The starting design was a 90-residue minibinder against a Rho termination factor-like N-terminal domain-containing protein from Thermodesulfobacteriota.

Target sequence: MAELPKLEKKLEKMTVKELREIALQIPEIQGVHGMNKEELISALKKVYGIEEEPRKVGGSMRELKAKIAKFKELAAKAKEAGDLEKYERYRKLASRFKKRTRKLAKKAAA

Starting binder sequence: QHLNPAEIVNISDRQFRRILRILRGDYDRLQDIAAAAPSEALGEIIRGMAHDALAEIRRLEGISASDPRAVRELRHAVEDMQFFEEIFAQ

Folding the sequences together gives this model.
Amino acid sequence: MAELPKLEKKLEKMTVKELREIALQIPEIQGVHGMNKEELISALKKVYGIEEEPRKVGGSMRELKAKIAKFKELAAKAKEAGDLEKYERYRKLASRFKKRTRKLAKKAAA
Amino acid sequence: QHLNPAEIVNISDRQFRRILRILRGDYDRLQDIAAAAPSEALGEIIRGMAHDALAEIRRLEGISASDPRAVRELRHAVEDMQFFEEIFAQ
């Protein structure tokens, strides 16, 4: 029976570095160096027997709209400064953010 | 560490590699920001955008600082990371 390291805080509160260090001590977890933070958390939850609870979806819409407004604010500041290259980059980044929000909304509806 | 993107012009390979190391630290911080996000939706979006940024960092690590496109693209990566921190750390 493998001894598991004690968790000093919630896995979601740990850094990628902390999660990796813990996962490397657990032989049941393979490919640790290739895992991102979410994969590390998922693998560790499985080993520690921690059940996942879904986050509340409804509150995220106001939060996402607030971030879109911030994108527009920063883009407008770049345009006012005459930095059209930065303005265009911020517009592209905002578009990527919006695309990901629509993708998540579609996934949740499915 | 606060980088000034306007100063990323005609830099040595040593400076180019130093900046890339700083960007890797910024990527790690974006992952922490995503984990602390108040919703799963926002956290997922931050992780996706951070993943795209890491892919760009890895690509830049494989090219020479003598390529003028590489220095411009490094500057853009620095600007993007500062932009992400301003938007997502709130």
């Amino acid at each position: 029976m493998a001894e598991l390291p004690k968790l000093e805080k919630k896995l979601e509160k740990m850094t990628v570095k902390e999660l990796r260090e813990i996962a490397l001590q657990i032989p049941e977890i393979q490919g640790v160096h290739g895992m991102n933070k979410e994969e590390l958390i998922s693998a560790l939850k499985k080993v520690y027997g921690i059940e996942e609870e879904p986050r509340k979806v409804g509150g995220s819409m106001r939060e996402l709209k607030a971030k879109i407004a911030k994108f527009k604010e920063l883009a407008a500041k770049a345009k006012e400064a005459g930095d059209l290259e930065k303005y265009e980059r911020y517009r592209k980044l905002a578009s990527r953010f919006k695309k990901r929000t629509r993708k998540l909304a579609k996934k949740a509806a499915a | 560490q606060h980088l000034n993107p306007a100063e990323i012009v005609n830099i040595s390979d040593r400076q180019f590699r130093r900046i890339l190391r700083i960007l890797r630290g910024d990527y790690d911080r974006l992952q922490d920001i995503a984990a602390a996000a108040p919703s799963e939706a926002l956290g997922e979006i931050i992780r996706g955008m951070a993943h795209d940024a890491l892919a760009e960092i890895r690509r830049l690590e494989g090219i020479s600082a003598s390529d003028p496109r590489a220095v411009r693209e490094l500057r853009h990566a620095v600007e993007d990371m500062q932009f992400f921190e301003e938007i997502f750390a709130q």

All structures and effects on binding described here were computed by a predictive model rather than measured.

The binder lay against the target with its second and third helices. On helix 2, L42 and I45 met the target's L64 and F97, while D52 paired with target R100. On helix 3, F83, F84, I87 and F88 covered a patch around target F71 and L93, and D80 paired with target R89. Each variant added one mutation to the best design so far and was compared with it; mutations were kept only where stated.

## I45W

Binder I45, on helix 2, sat among target L64, F97, R100, T101 and L104. With I45W, the binder was predicted to hold the target far less firmly. No reliable bound arrangement emerged, so the new contacts are unknown, but tryptophan was probably too bulky for the site.

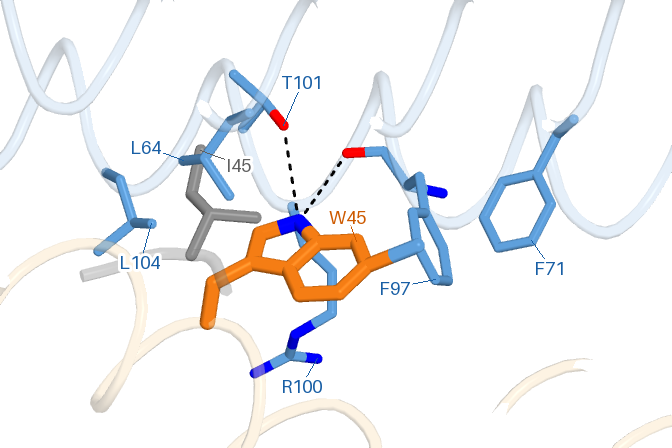
I45W, with the old side chain gray, the new one orange, and target L64, F71, F97, R100, T101 and L104 blue. These views use one predicted model apiece and draw its polar contacts as dashes; a bond that most other predictions lack is treated as absent in the text.

## I87L

On helix 3, I87 touched target K70, F71 and L74, and its backbone hydrogen-bonded to K67. Carrying I87L, the binder was impaired in predicted binding. Leucine kept all these partners but L74, and binder M49 reached target L93. Its branching, one carbon farther out, may have fitted less well.

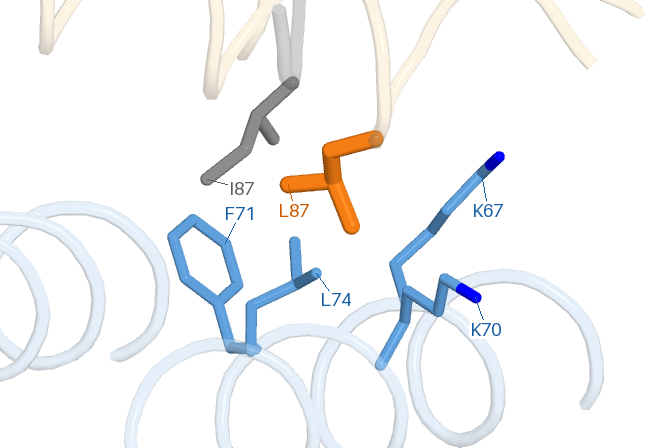
I87L beside target K67, K70, F71 and L74.

## I87V

I87V shortened the same isoleucine, which lay against target K70, F71 and L74. In the model, the binder appeared to bind more tightly, and the mutation was carried forward. Valine kept the same partners as leucine, and binder E44 left target L104, so contacts alone do not explain the gain. A compact side chain that retains isoleucine's beta branch may suit this spot.

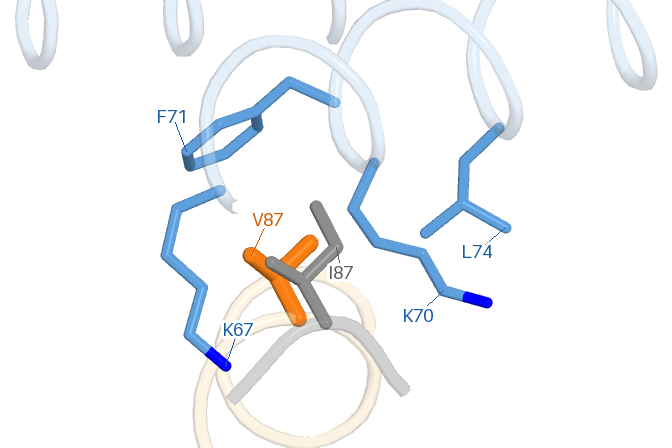
I87V beside target K67, K70, F71 and L74.

## S39H

Binder S39, in the loop before helix 2, hydrogen-bonded to target E63. S39H seemed to hurt predicted binding. Histidine rested against target S60 and E63 without that bond, suggesting that the small hydroxyl was better placed to meet the carboxylate.

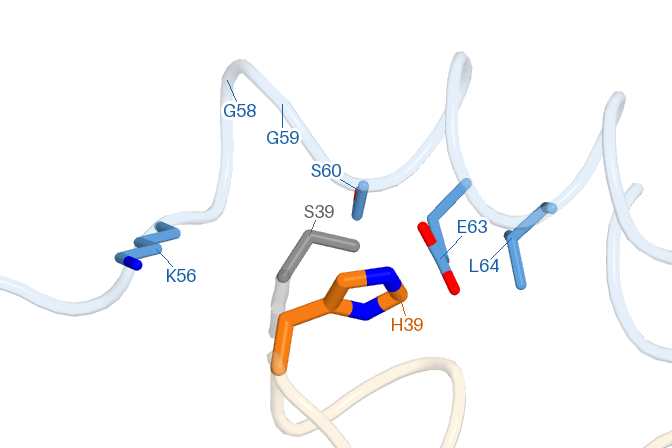
S39H near target S60, E63 and L64.

## E79I

On helix 3, E79 only grazed target R89 and Y90. The computed outcome of E79I was improved engagement, and the mutation joined I87V in the best design so far. Isoleucine settled against target E85, K86, R89 and Y90, while binder M49 and R75 gained contact with target L93 and E85, respectively. A nonpolar group probably suited the tyrosine ring and the hydrocarbon stems of these charged residues.

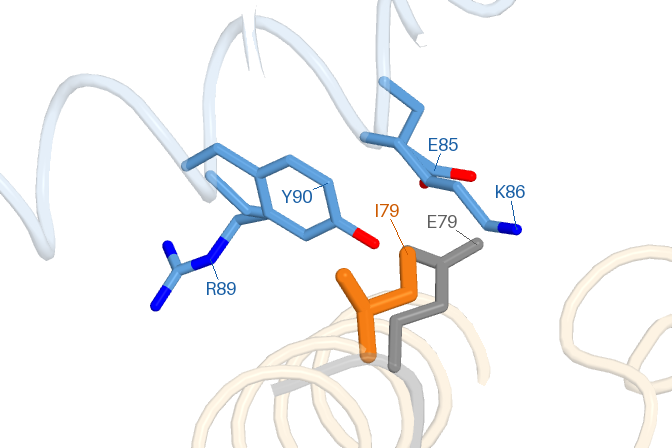
E79I among target E85, K86, R89 and Y90.

## G48Q

Binder G48, on helix 2, hydrogen-bonded to target R100 through its backbone. With G48Q, the modelled binder held the target about as firmly. Glutamine both hydrogen-bonded to R100 and lay against it, apparently adding little where the arginine was already engaged.

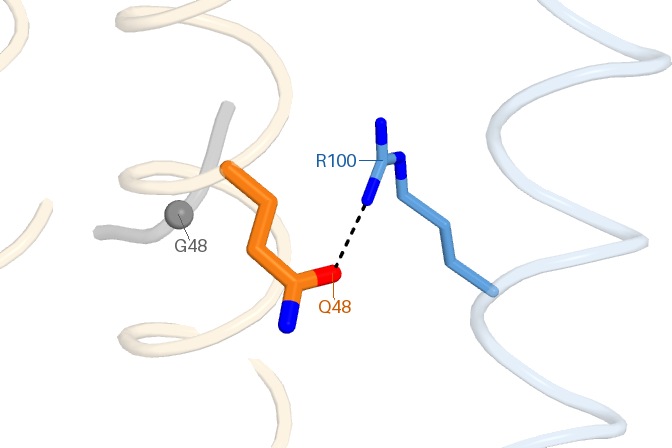
G48Q next to target R100.

## L42Y

On helix 2, L42 contacted target E63, L64, K67 and F97. Carrying L42Y, the binder had weaker predicted binding. Tyrosine met the same four residues, but binder V87 lost touch with target K70. The larger ring may have nudged the neighbouring helix out of its preferred fit.

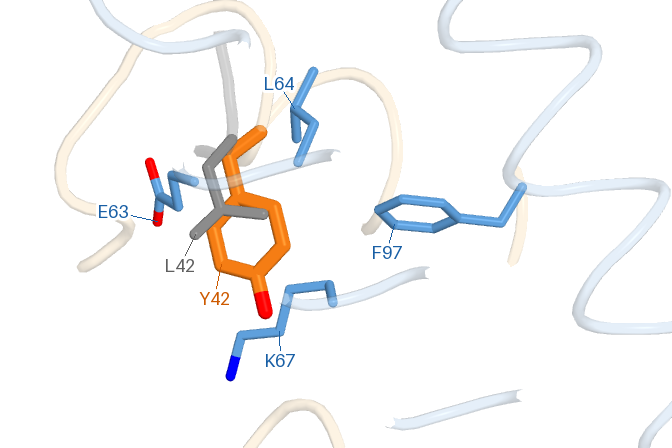
L42Y with target E63, L64, K67 and F97.

## D80Y

Binder D80, on helix 3, formed a salt bridge with target R89 and touched L93. With D80Y, the modelled binder appeared to bind much less tightly. Tyrosine kept the L93 contact but gave up the charge pair, the likely main cost. Binder F84 also left target L93, while binder F88 reached target K67.

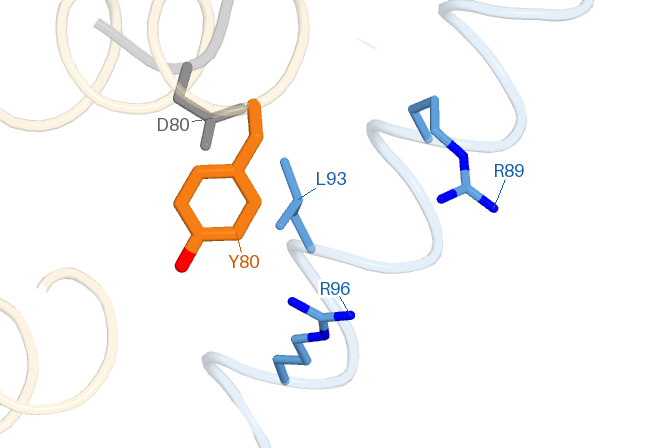
D80Y facing target R89, L93 and R96.

## E86D

Near the end of helix 3, E86 leaned on target L74. E86D seemed to matter little for predicted binding. The shorter aspartate only brushed target K70 and L74, suggesting that the original contact contributed little.

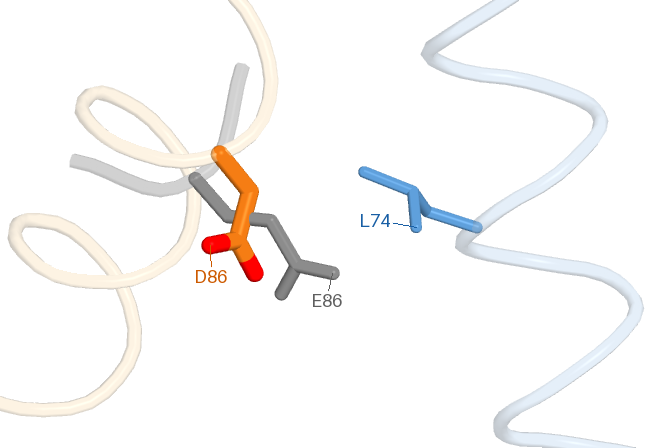
E86D near target L74.

## E40W

Early in helix 2, E40 lay just within reach of target R55 and K56. The computed outcome of E40W was essentially no change in engagement. Tryptophan made contact with target R55 and L104, but this edge, formed partly by a loop, may be too exposed to reward extra bulk.

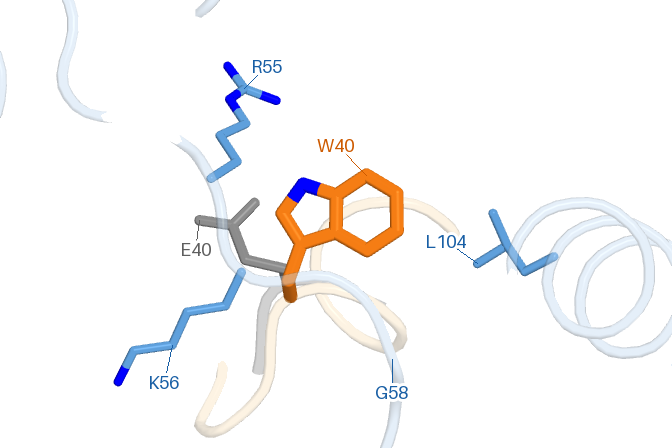
E40W near target R55, K56 and L104.

## I45Y

I45Y replaced the helix 2 isoleucine nestled among target L64, F97, R100, T101 and L104. The binder was predicted to hold the target far less firmly. Tyrosine retained only F97 and R100; binder L42 also lost target F97, and binder M49 lost target L93. As with tryptophan, a large ring probably could not fit where isoleucine did.

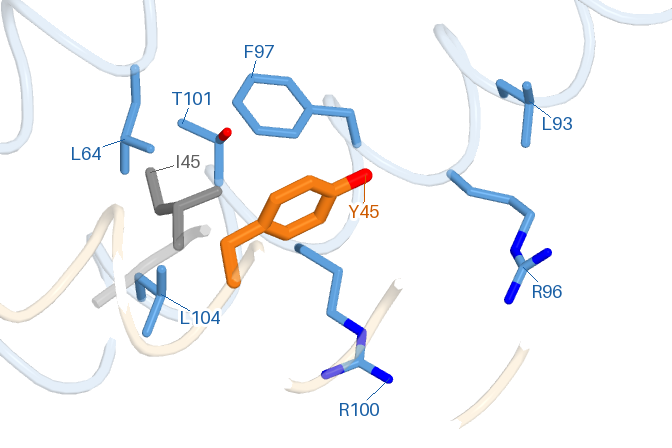
I45Y among target L64, F97, R100, T101 and L104.

## D80W

D80W replaced the helix 3 aspartate that paired with target R89 and touched L93. Carrying it, the binder was greatly impaired in predicted binding. Tryptophan kept only L93, and new links from binder D52 and F88 to target R96 and K67, respectively, did not compensate. Both aromatic replacements pointed to a need for the salt bridge, though their bulk could also have contributed.

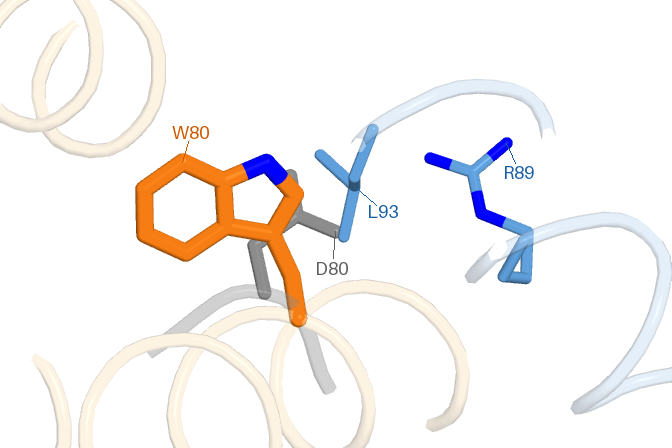
D80W facing target R89 and L93.

## F83I

On helix 3, F83 rested on target F71, L74, Y90 and L93. With F83I, the binder appeared to bind more tightly in the model, and the mutation was kept alongside E79I and I87V. Isoleucine traded target L74 for K86 and R89. Binder E86 also left L74, forming a salt bridge with target K86 and a hydrogen bond with target Y90, while binder I79 lost Y90. The smaller side chain may have let the helix settle into these polar pairings.

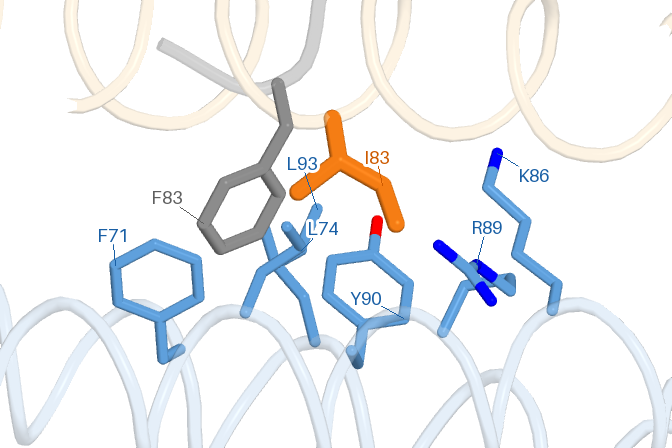
F83I among target F71, L74, K86, R89, Y90 and L93.

## M49V

Binder M49, on helix 2, touched target L93 and F97. M49V seemed to make little difference to predicted binding. Valine met target R100 instead, suggesting that methionine's reach into the hydrophobic patch was dispensable.

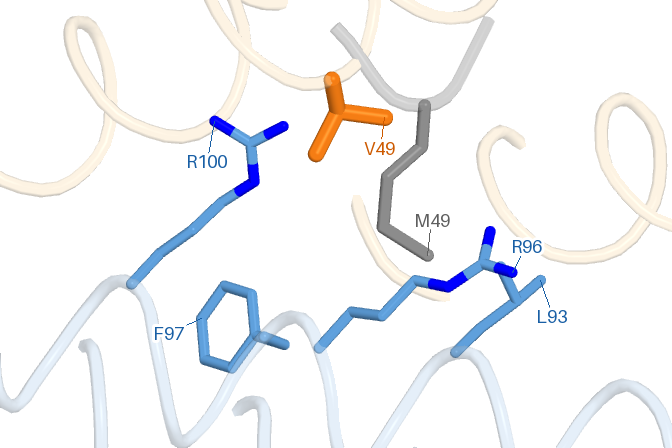
M49V near target L93, R96, F97 and R100.

## M49F

M49F put a ring in place of that methionine, next to target L93 and F97. Computed engagement stayed about the same. Phenylalanine kept both partners and added target R96, while binder G48 lost its backbone bond to target R100. The changes may have offset each other at a tolerant position.

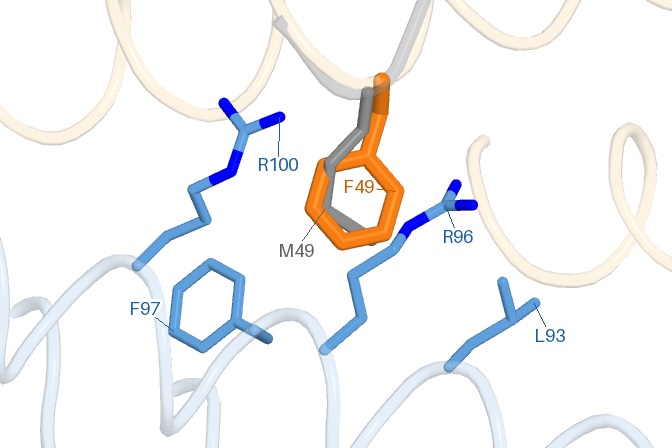
M49F near target L93, R96, F97 and R100, with the old binder overlaid on the new pose.

## L42K

In the best design so far, L42 on helix 2 lay against target L64, K67 and F97. With L42K, the binder was predicted to hold the target less firmly. Lysine formed a salt bridge with target E63 but abandoned L64 and F97 and brought its positive charge close to K67, probably a poor trade. Binder H76 gained a hydrogen bond to target R89 and, as with L42Y, binder V87 lost target K70.

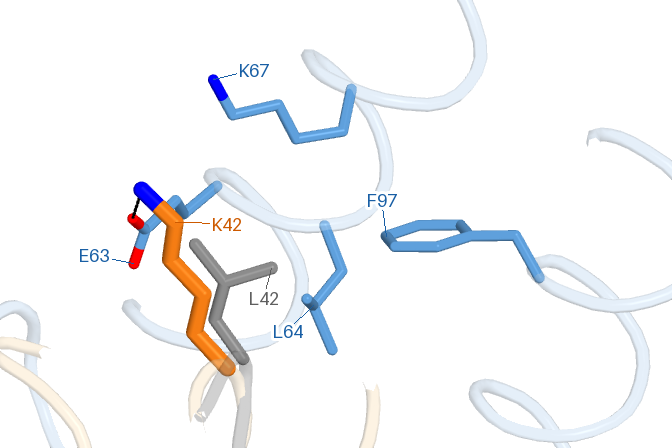
L42K with target E63, L64, K67 and F97.

## E44Y

On helix 2, E44 touched target L104. Carrying E44Y, the binder was essentially unchanged in predicted binding. Tyrosine lay along target E51, E52, E53 and P54 instead, apparently exchanging one peripheral contact for others of similar worth.

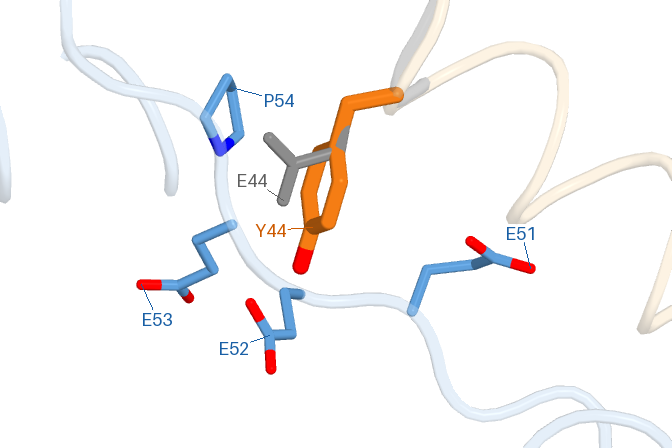
E44Y beside target E51, E52, E53 and P54, with the old binder overlaid on the new pose.

## F88Y

Binder F88, on helix 3, sat against target F71 and F97. With F88Y, the modelled binder appeared to bind less tightly. Both contacts remained and binder M49 reached target R100, so the contacts do not explain the loss. The added hydroxyl may have been costly to bury beside two nonpolar rings.

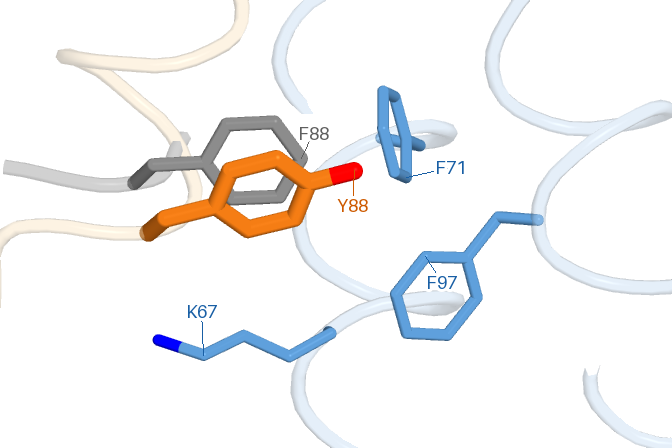
F88Y beside target K67, F71 and F97.

## The resulting design

The best design overall carried E79I, F83I and I87V. Its predicted binding was far better than that of the starting design, and its interface was modelled with confidence.

Final binder sequence: QHLNPAEIVNISDRQFRRILRILRGDYDRLQDIAAAAPSEALGEIIRGMAHDALAEIRRLEGISASDPRAVRELRHAVIDMQIFEEVFAQ

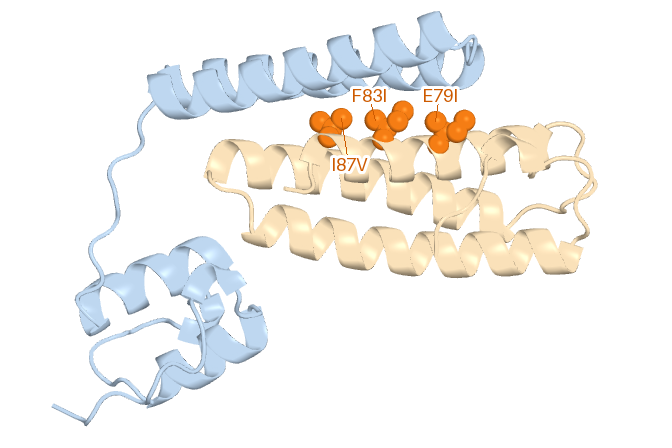
The final complex, with the target pale blue, the binder pale orange and the side chains changed by E79I, F83I and I87V as orange spheres.

## What this target wants from a binder

The predictions favor moderately sized aliphatic side chains at the centre of the interface. On helix 2, that means L42 and I45 against target L64 and F97. On helix 3, it means beta-branched I79, I83 and V87 along the target surface running from R89 and Y90 to F71, with F88 meeting target F71 and F97.

Around this core, they favor an acidic residue at binder position 80 for target R89 and a small hydrogen-bond donor at 39 for target E63. Binder D52, R75 and E86 supplied further salt bridges to target R100, E85 and K86, though their separate worth was not established. Binder positions 40, 44, 48 and 49 accepted the mutations tried without predicted gain.

The predictions argue against large aromatics at binder positions 45 and 80 above all, and also against tyrosine or lysine at 42, histidine at 39, leucine at 87 and tyrosine at 88.